# Minibinder substitutions against a DUF4157 domain-containing protein

A histidine stood out among the largely aliphatic helical residues of this site on the target, a DUF4157 domain-containing protein. The binder was a helical miniprotein of 77 residues. All structures and effects on binding described here were inferred by computation, not observed in experiments.

Target sequence: MVAAAKPDRFDALEAYVSELQEALGITIWKVTVIREASDVEAWADINPHEQAESAELRVSYDFWKQTPEHQREILAHEMLHIVTARLDQTVESLEEAFGKVAWAVYEPQYVNATERVVDHIAKVLAPNLPLPAFPKA

Starting binder: MSDEETEELFERFLPAEAAYRLLQRMRNDPHGRFLLRALDETDPEFREGAALILMLMFMNYLEQKEEEEERRRRRRR

Backbone model:
């Protein structure tokens, strides 16, 4: 058989995510890469399921066009949301107690504050993490 | 940052005894030392939030280690 079964870029992404999890110390979580492109404006997103200790990761079409250094930073950012998942779940459970009006004021502020801290930490951590090498064609 | 400053950050989230024990555990573990270096590199504006997230990361790491040890002792019989 020809060695035509080279890993595709999603296989490589899944392997790289495992490598990141090891470097970050979060290997108890099972991260599944979703093979369809994300339709959000972000480069990637993650959907953690805290009770199951699992998460679904999606990347946009444009993610593959970024430099390896930027891809590393993007993915590190998403992995950090796994770390905050329990806190995020606790905050989200307060919606009913807040009511619609108060929640509409509060929730964007929480999301913005969390994203800013996570973004900063990802930038600090990224230079110490392995670089990805995804298949090009 | 001094060890005293780091402990004070941890005390924003934990009782003093727990913050001290966590910091000592981090100093005695190569991964803990990696995370403490990362905390030192954060801008002061983000340091409290960074301390929380890095503490949570280390707690996840410890849970992982404890589960791996339990599996080795229990399942291989």
């Amino acid at each position: 058989m020809v060695a035509a079964a080279k890993p595709d870029r999603f296989d490589a992404l899944e392997a790289y995510v495992s490598e990141l999890q090891e470097a970050l110390g979060i290997t108890i979580w099972k991260v599944t890469v979703i093979r369809e492109a994300s339709d959000v404006e972000a480069w990637a997103d993650i959907n953690p399921h805290e009770q199951a200790e699992s998460a679904e990761l999606r990347v946009s079409y444009d993610f593959w066009k970024q430099t390896p250094e930027h891809q590393r930073e993007i993915l590190a950012h998403e992995m950090l949301h796994i770390v905050t998942a329990r806190l995020d779940q606790t905050v989200e459970s307060l919606e009913e107690a807040f009511g619609k009006v108060a929640w509409a004021v509060y929730e964007p502020q929480y999301v913005n504050a969390t994203e800013r801290v996570v973004d900063h930490i990802a930038k600090v951590l990224a230079p110490n993490l392995p670089l990805p090498a995804f298949p090009k064609a | 940052m001094s060890d005293e400053e780091t402990e004070e950050l941890f005390e924003r989230f934990l009782p003093a005894e727990a913050a001290y024990r966590l910091l000592q555990r981090m100093r005695n573990d190569p991964h803990g030392r990696f995370l403490l270096r990362a905390l030192d590199e954060t801008d002061p504006e983000f340091r409290e939030g960074a301390a929380l997230i890095l503490m949570l990361m280390f707690m996840n790491y410890l849970e992982q280690k404890e589960e791996e040890e339990e599996r080795r002792r229990r399942r291989r019989r």

That histidine, His120, lay against binder Thr42, Asp43 and Phe46. Along the binder's fourth helix, Ala50, Ile53 and Met57 covered a hydrophobic patch including target Leu80, Val83, Val117 and Ile121, while Gln64 reached the target loop running from Gly25 to Trp29. The third helix contributed His31 and Phe34. Each mutant was made from, and compared with, the baseline, meaning the best design up to that point.

## Mutant 1

Leucine 14 to proline and alanine 38 to valine made the modelled interface deteriorate sharply, leaving no reliable binding arrangement. Binder Leu14, in a loop, had made no lasting target contact, and Ala38 had only grazed target Val124 and Leu125. Lost contacts therefore explained little, though proline or a branched valine may have strained the binder's fold.

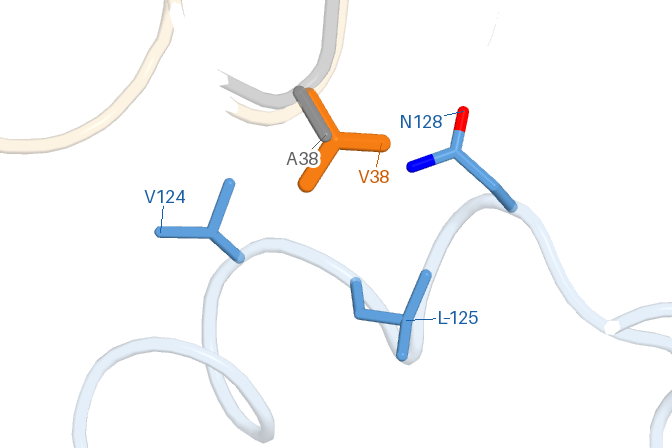
Alanine 38 to valine near target Val124, Leu125 and Asn128, with the old side chain gray, the new one orange and target residues blue. Throughout, dashed lines are the polar contacts of just the one model drawn; the text goes by what most predictions agree on, which may be fewer bonds.

## Mutant 2

With phenylalanine 34 to histidine, aspartate 43 to glutamine and glutamate 67 to methionine, the modelled interface deteriorated severely, and the binder could not be placed with confidence. Phe34 had rested on target Leu125 and Asn128, Asp43 on His120, and Glu67 on Ile28. A smaller, polar ring probably suited Leu125 poorly, but its effect was not isolated.

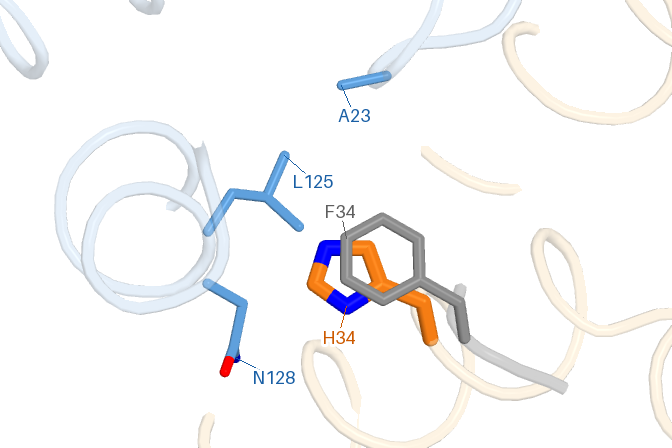
Phenylalanine 34 to histidine beside target Ala23, Leu125 and Asn128.

## Mutant 3

Histidine 31 to glutamine, tyrosine 61 to serine and glutamate 63 to alanine brought a large deterioration, with no dependable model of the complex. In the baseline, His31 had hydrogen-bonded to the backbone of target Leu24, Tyr61 had covered Gly25, and Glu63 had paired with Arg86. Removing both rings and a salt bridge may have left this edge unsupported.

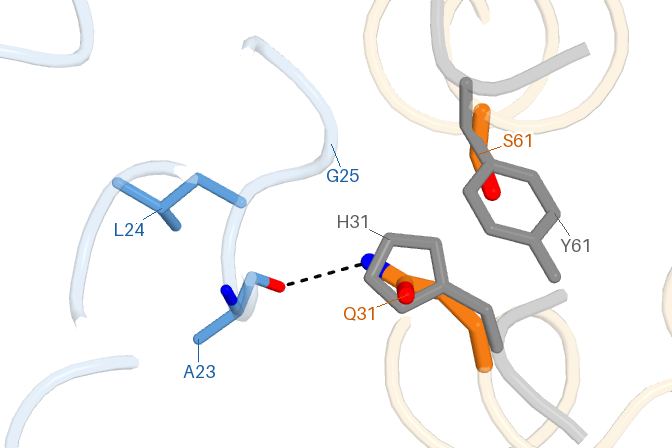
Histidine 31 to glutamine and tyrosine 61 to serine near target Ala23, Leu24 and Gly25.

## Mutant 4

Phenylalanine 46 to tyrosine, leucine 56 to tyrosine and glutamate 67 to arginine left the modelled interface essentially unchanged, and the mutant was not kept. Tyr46 preserved the ring's contacts with target Arg116, Val117 and His120. Tyr56 reached target Leu87 and Arg67 formed a salt bridge with Glu53, yet these additions brought no net gain.

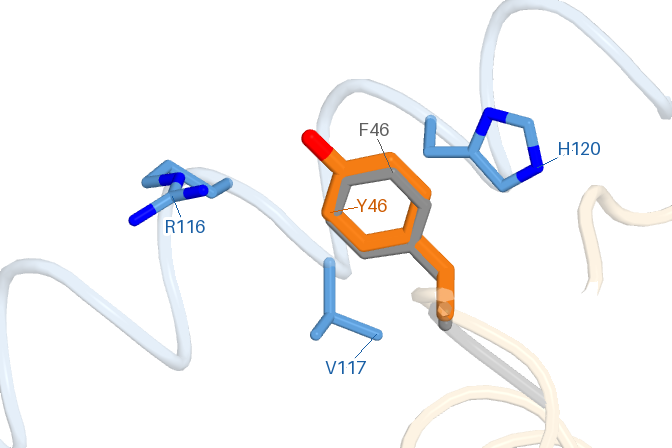
Phenylalanine 46 to tyrosine beside target Arg116, Val117 and His120.

## Mutant 5

After proline 44 to glutamate, phenylalanine 46 to aspartate and glutamate 63 to tryptophan, the modelled interface deteriorated greatly and its geometry became uncertain. Pro44 had lacked a steady partner, but Phe46 had covered target Val117, where a short, charged aspartate would be costly to bury. Tryptophan also could not replace the salt bridge from Glu63 to target Arg86.

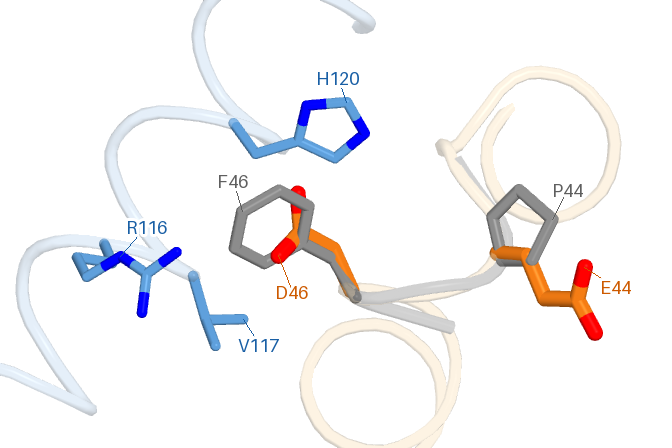
Phenylalanine 46 to aspartate and proline 44 to glutamate, overlaid on the baseline pose near target Arg116, Val117 and His120.

## Mutant 6

Phenylalanine 34 to lysine, leucine 56 to phenylalanine and tyrosine 61 to phenylalanine caused a steep deterioration in the model. Phe56 reached target Leu87, and Phe61 spread over Ala23, Leu24 and Gly25. However, Lys34 abandoned target Leu125 and Asn128, His31 lost Leu24, and Ile53 lost Ile121. The new aromatic contacts apparently could not offset the loosened packing.

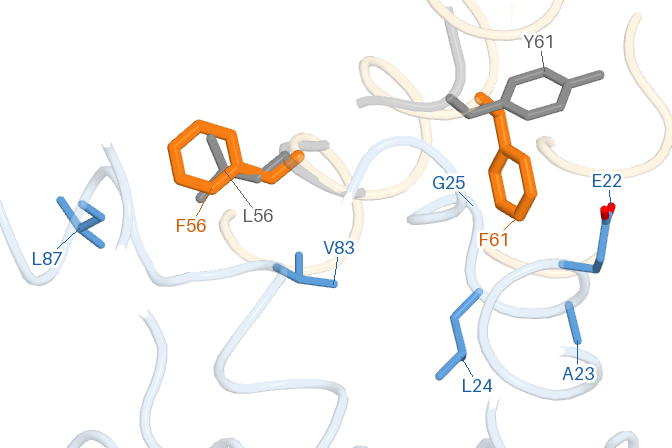
Tyrosine 61 to phenylalanine and leucine 56 to phenylalanine, with target Ala23, Leu24, Gly25, Val83 and Leu87.

## Mutant 7

With histidine 31 to phenylalanine and glutamate 41 to asparagine, the modelled interface improved, and this mutant became the baseline. Phe31 gave up the hydrogen bond to target Leu24 but lay across both Leu24 and Gly25. Glycine leaves its backbone exposed, offering a flat surface for a ring. Position 41 only brushed target Val124 before and after, so Phe31 seemed the likelier contributor, although neither was tested alone.

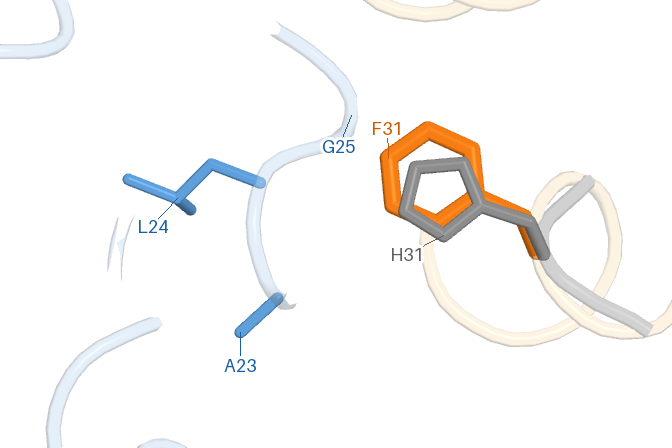
Histidine 31 to phenylalanine beside target Ala23, Leu24 and Gly25.

## Mutant 8

Glutamate 45 to tryptophan and tyrosine 61 to leucine made the modelled interface deteriorate. The salt bridge from Glu45 to target Arg116 gave way to a glancing contact, and binder Asp43 no longer rested against His120. Position 61 stayed marginal to target Gly25, making the lost charge pair the more plausible cause.

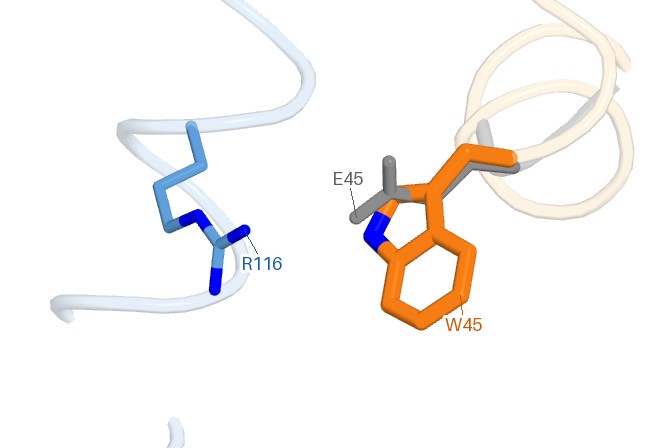
Glutamate 45 to tryptophan next to target Arg116.

## Mutant 9

Phenylalanine 31 to valine and glutamate 45 to alanine produced a severe deterioration, and no convincing complex was predicted. Valine was probably too short to span target Leu24 and Gly25 as the ring had, while alanine could not pair with Arg116. Either loss could have contributed.

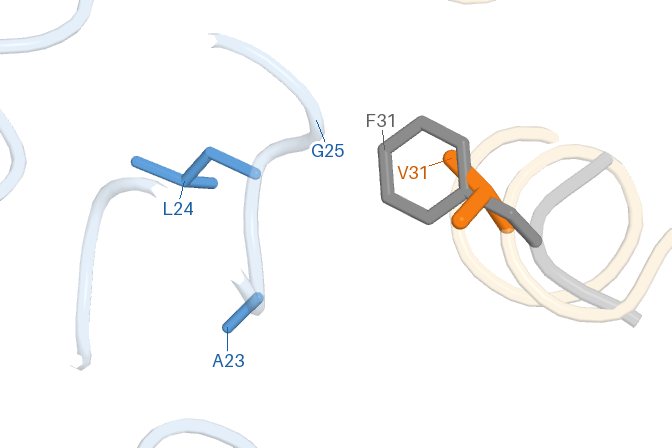
Phenylalanine 31 to valine near target Ala23, Leu24 and Gly25.

## Mutant 10

When phenylalanine 46 to valine, isoleucine 53 to valine and leucine 56 to tyrosine were combined, the modelled interface deteriorated sharply, with no trustworthy placement. Phe46 and Ile53 had both met target Val117, and Ile53 had also touched Thr84 and Ile121. Tyr56 had been tolerated in mutant 4, which suggested that the smaller valines underfilled the core.

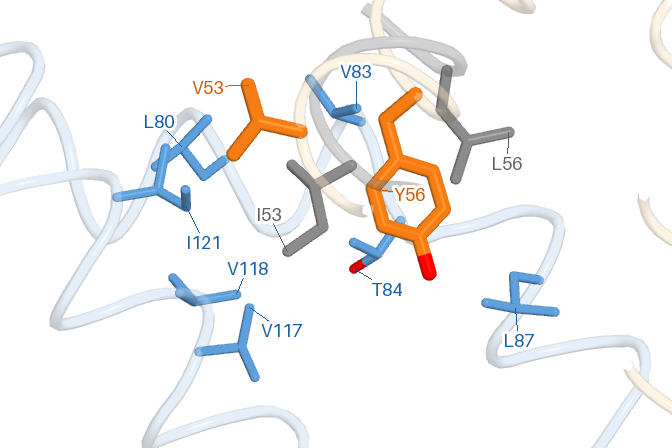
Isoleucine 53 to valine and leucine 56 to tyrosine, overlaid on the baseline pose near target Val83, Thr84, Leu87, Val117 and Ile121.

## Mutant 11

Isoleucine 53 to methionine and glutamine 64 to histidine led the modelled interface to deteriorate. Met53 kept target Ile121 but exchanged Thr84 and Val117 for Leu80 and Val118. His64 still hydrogen-bonded to target Thr27, but lacked glutamine's bonds to the backbone of Thr27 and Ile28. Flexible methionine may have fitted less snugly than isoleucine, though the effects could not be separated.

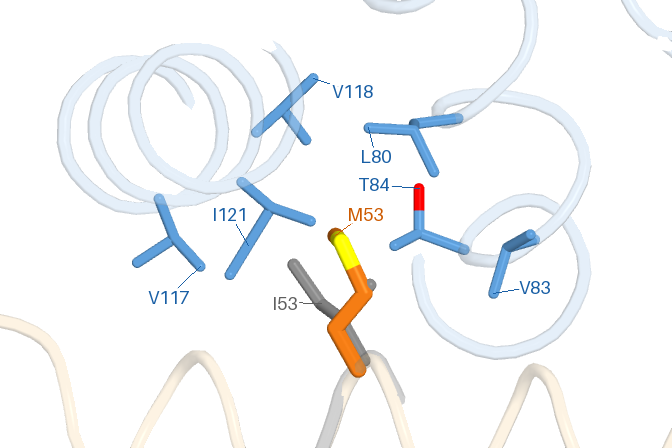
Isoleucine 53 to methionine among target Leu80, Thr84, Val117, Val118 and Ile121.

## Mutant 12

After glutamate 48 to proline, asparagine 60 to glutamine and glutamate 67 to arginine, the modelled interface improved, and all three entered the baseline. Asn60 had merely skimmed target Gly25, whereas the longer Gln60 hydrogen-bonded to Trp29. Arg67 stayed against target Ile28 and added a salt bridge to Glu53. Position 48 had no steady target contact in either form. Since Arg67 had also appeared in the neutral mutant 4, Gln60 may have mattered more, but a structural effect of Pro48 remained possible.

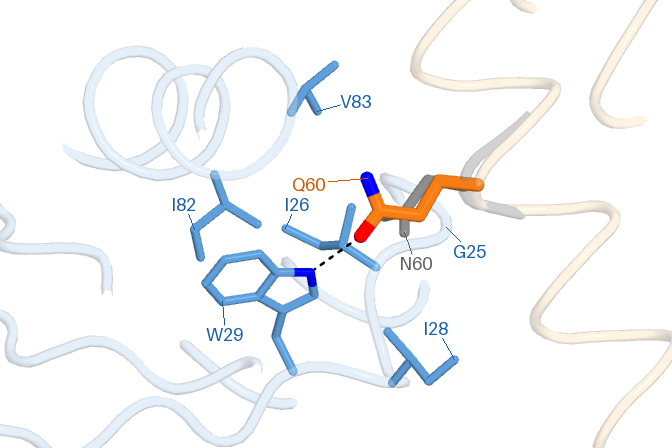
Asparagine 60 to glutamine near target Gly25, Ile26, Trp29 and Val83.

## Mutant 13

Aspartate 43 to asparagine and methionine 57 to phenylalanine resulted in a large deterioration of the modelled interface. The contacts did not explain it: Asn43 retained target His120, Phe57 retained Leu24, Leu80 and Val83, and binder Ala38 even settled against Leu125. A rigid ring may have fitted poorly, or the lost charge may have mattered.

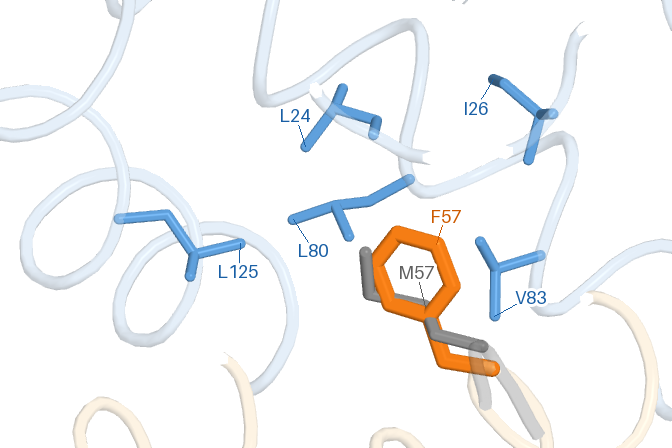
Methionine 57 to phenylalanine among target Leu24, Leu80, Val83 and Leu125.

## Mutant 14

With phenylalanine 34 to asparagine and alanine 38 to glycine, the modelled interface deteriorated greatly. Asn34 let go of target Leu125 and Asn128. As in mutant 6, binder Met57 picked up Leu125 while Ile53 lost Ile121, suggesting that the core shifted without the ring. Gly38 remained peripheral but may have destabilized the third helix.

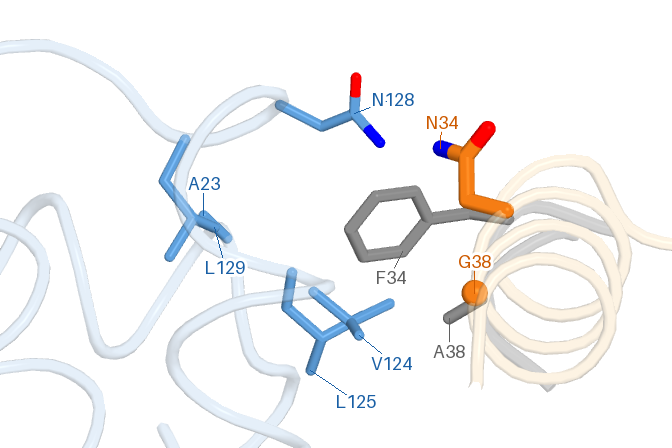
Phenylalanine 34 to asparagine and alanine 38 to glycine near target Val124, Leu125 and Asn128.

## Mutant 15

Glycine 49 to leucine and glutamine 64 to glycine made no appreciable difference to the modelled interface, so the baseline stood. Leu49 lay against target Ala113 and Val117, where glycine had scarcely reached, while Gly64 forfeited the hydrogen bonds to Thr27 and Ile28. Binder Gln60 and Tyr61 gained packing with target Ile26 and Gly25, respectively. Gains and losses may have cancelled.

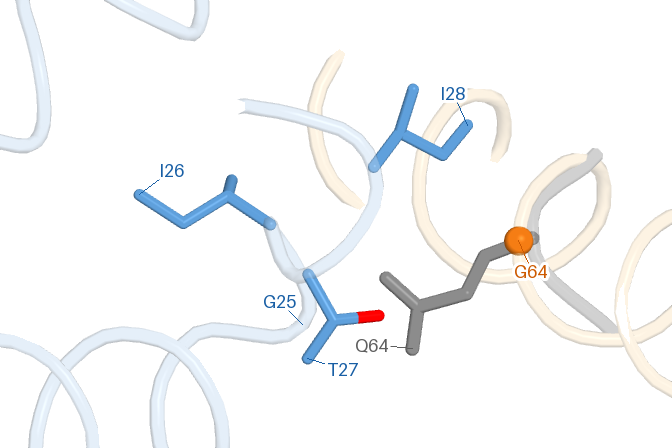
Glutamine 64 to glycine beside target Gly25, Ile26, Thr27 and Ile28.

## Mutant 16

Alanine 38 to phenylalanine, asparagine 41 to leucine and glutamine 64 to phenylalanine made the modelled interface deteriorate severely. Phe38 covered target Val124, Leu125 and Asn128, and Leu41 met Val124, but Phe64 lay on Thr27 and Ile28 without hydrogen bonds. Meanwhile, binder Phe34 lost target Leu125, Ile53 lost Ile121, and Met57 lost Leu80. Bulk at the rim seemed to have displaced the core.

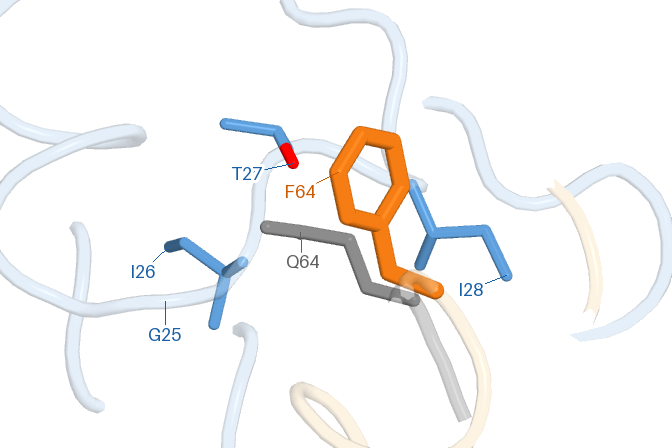
Glutamine 64 to phenylalanine beside target Gly25, Ile26, Thr27 and Ile28.

## What the predictions favored

The best design was mutant 12. It carried histidine 31 to phenylalanine, glutamate 41 to asparagine, glutamate 48 to proline, asparagine 60 to glutamine and glutamate 67 to arginine, and its confidently modelled interface improved on the start.

Final binder: MSDEETEELFERFLPAEAAYRLLQRMRNDPFGRFLLRALDNTDPEFRPGAALILMLMFMQYLEQKEREEERRRRRRR

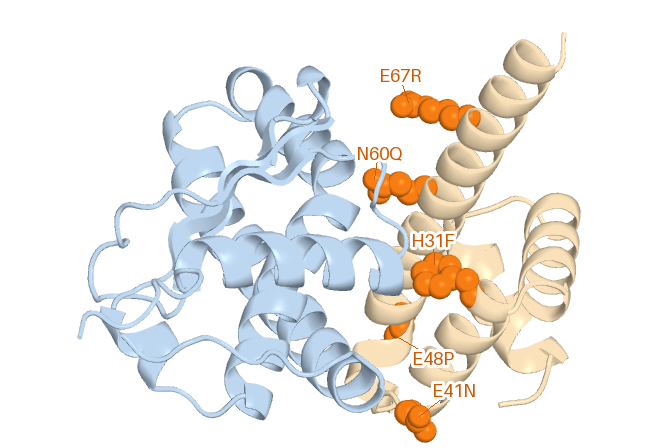
The final complex, with the target pale blue, the binder pale orange and side chains differing from the start as orange spheres.

Because substitutions always came in groups, preferences at single positions remained inferences. The predictions favored aromatic rings at binder position 31 over target Leu24 and Gly25, at 34 against Leu125 and Asn128, and at 46 beside Val117 and His120, where tyrosine was also tolerated. Between them, binder Ile53 and Met57 suited the hydrophobic core. Around that core, the favored polar partners were Glu45 for target Arg116, Gln60 for Trp29, Arg67 for Glu53, and Gln64 for the loop backbone, although Gln64 appeared dispensable when packing was added elsewhere. The models argued against shrinking the aromatic anchors or replacing them with strongly polar residues, removing the charge facing Arg116, and adding bulk at the rim at the expense of central packing.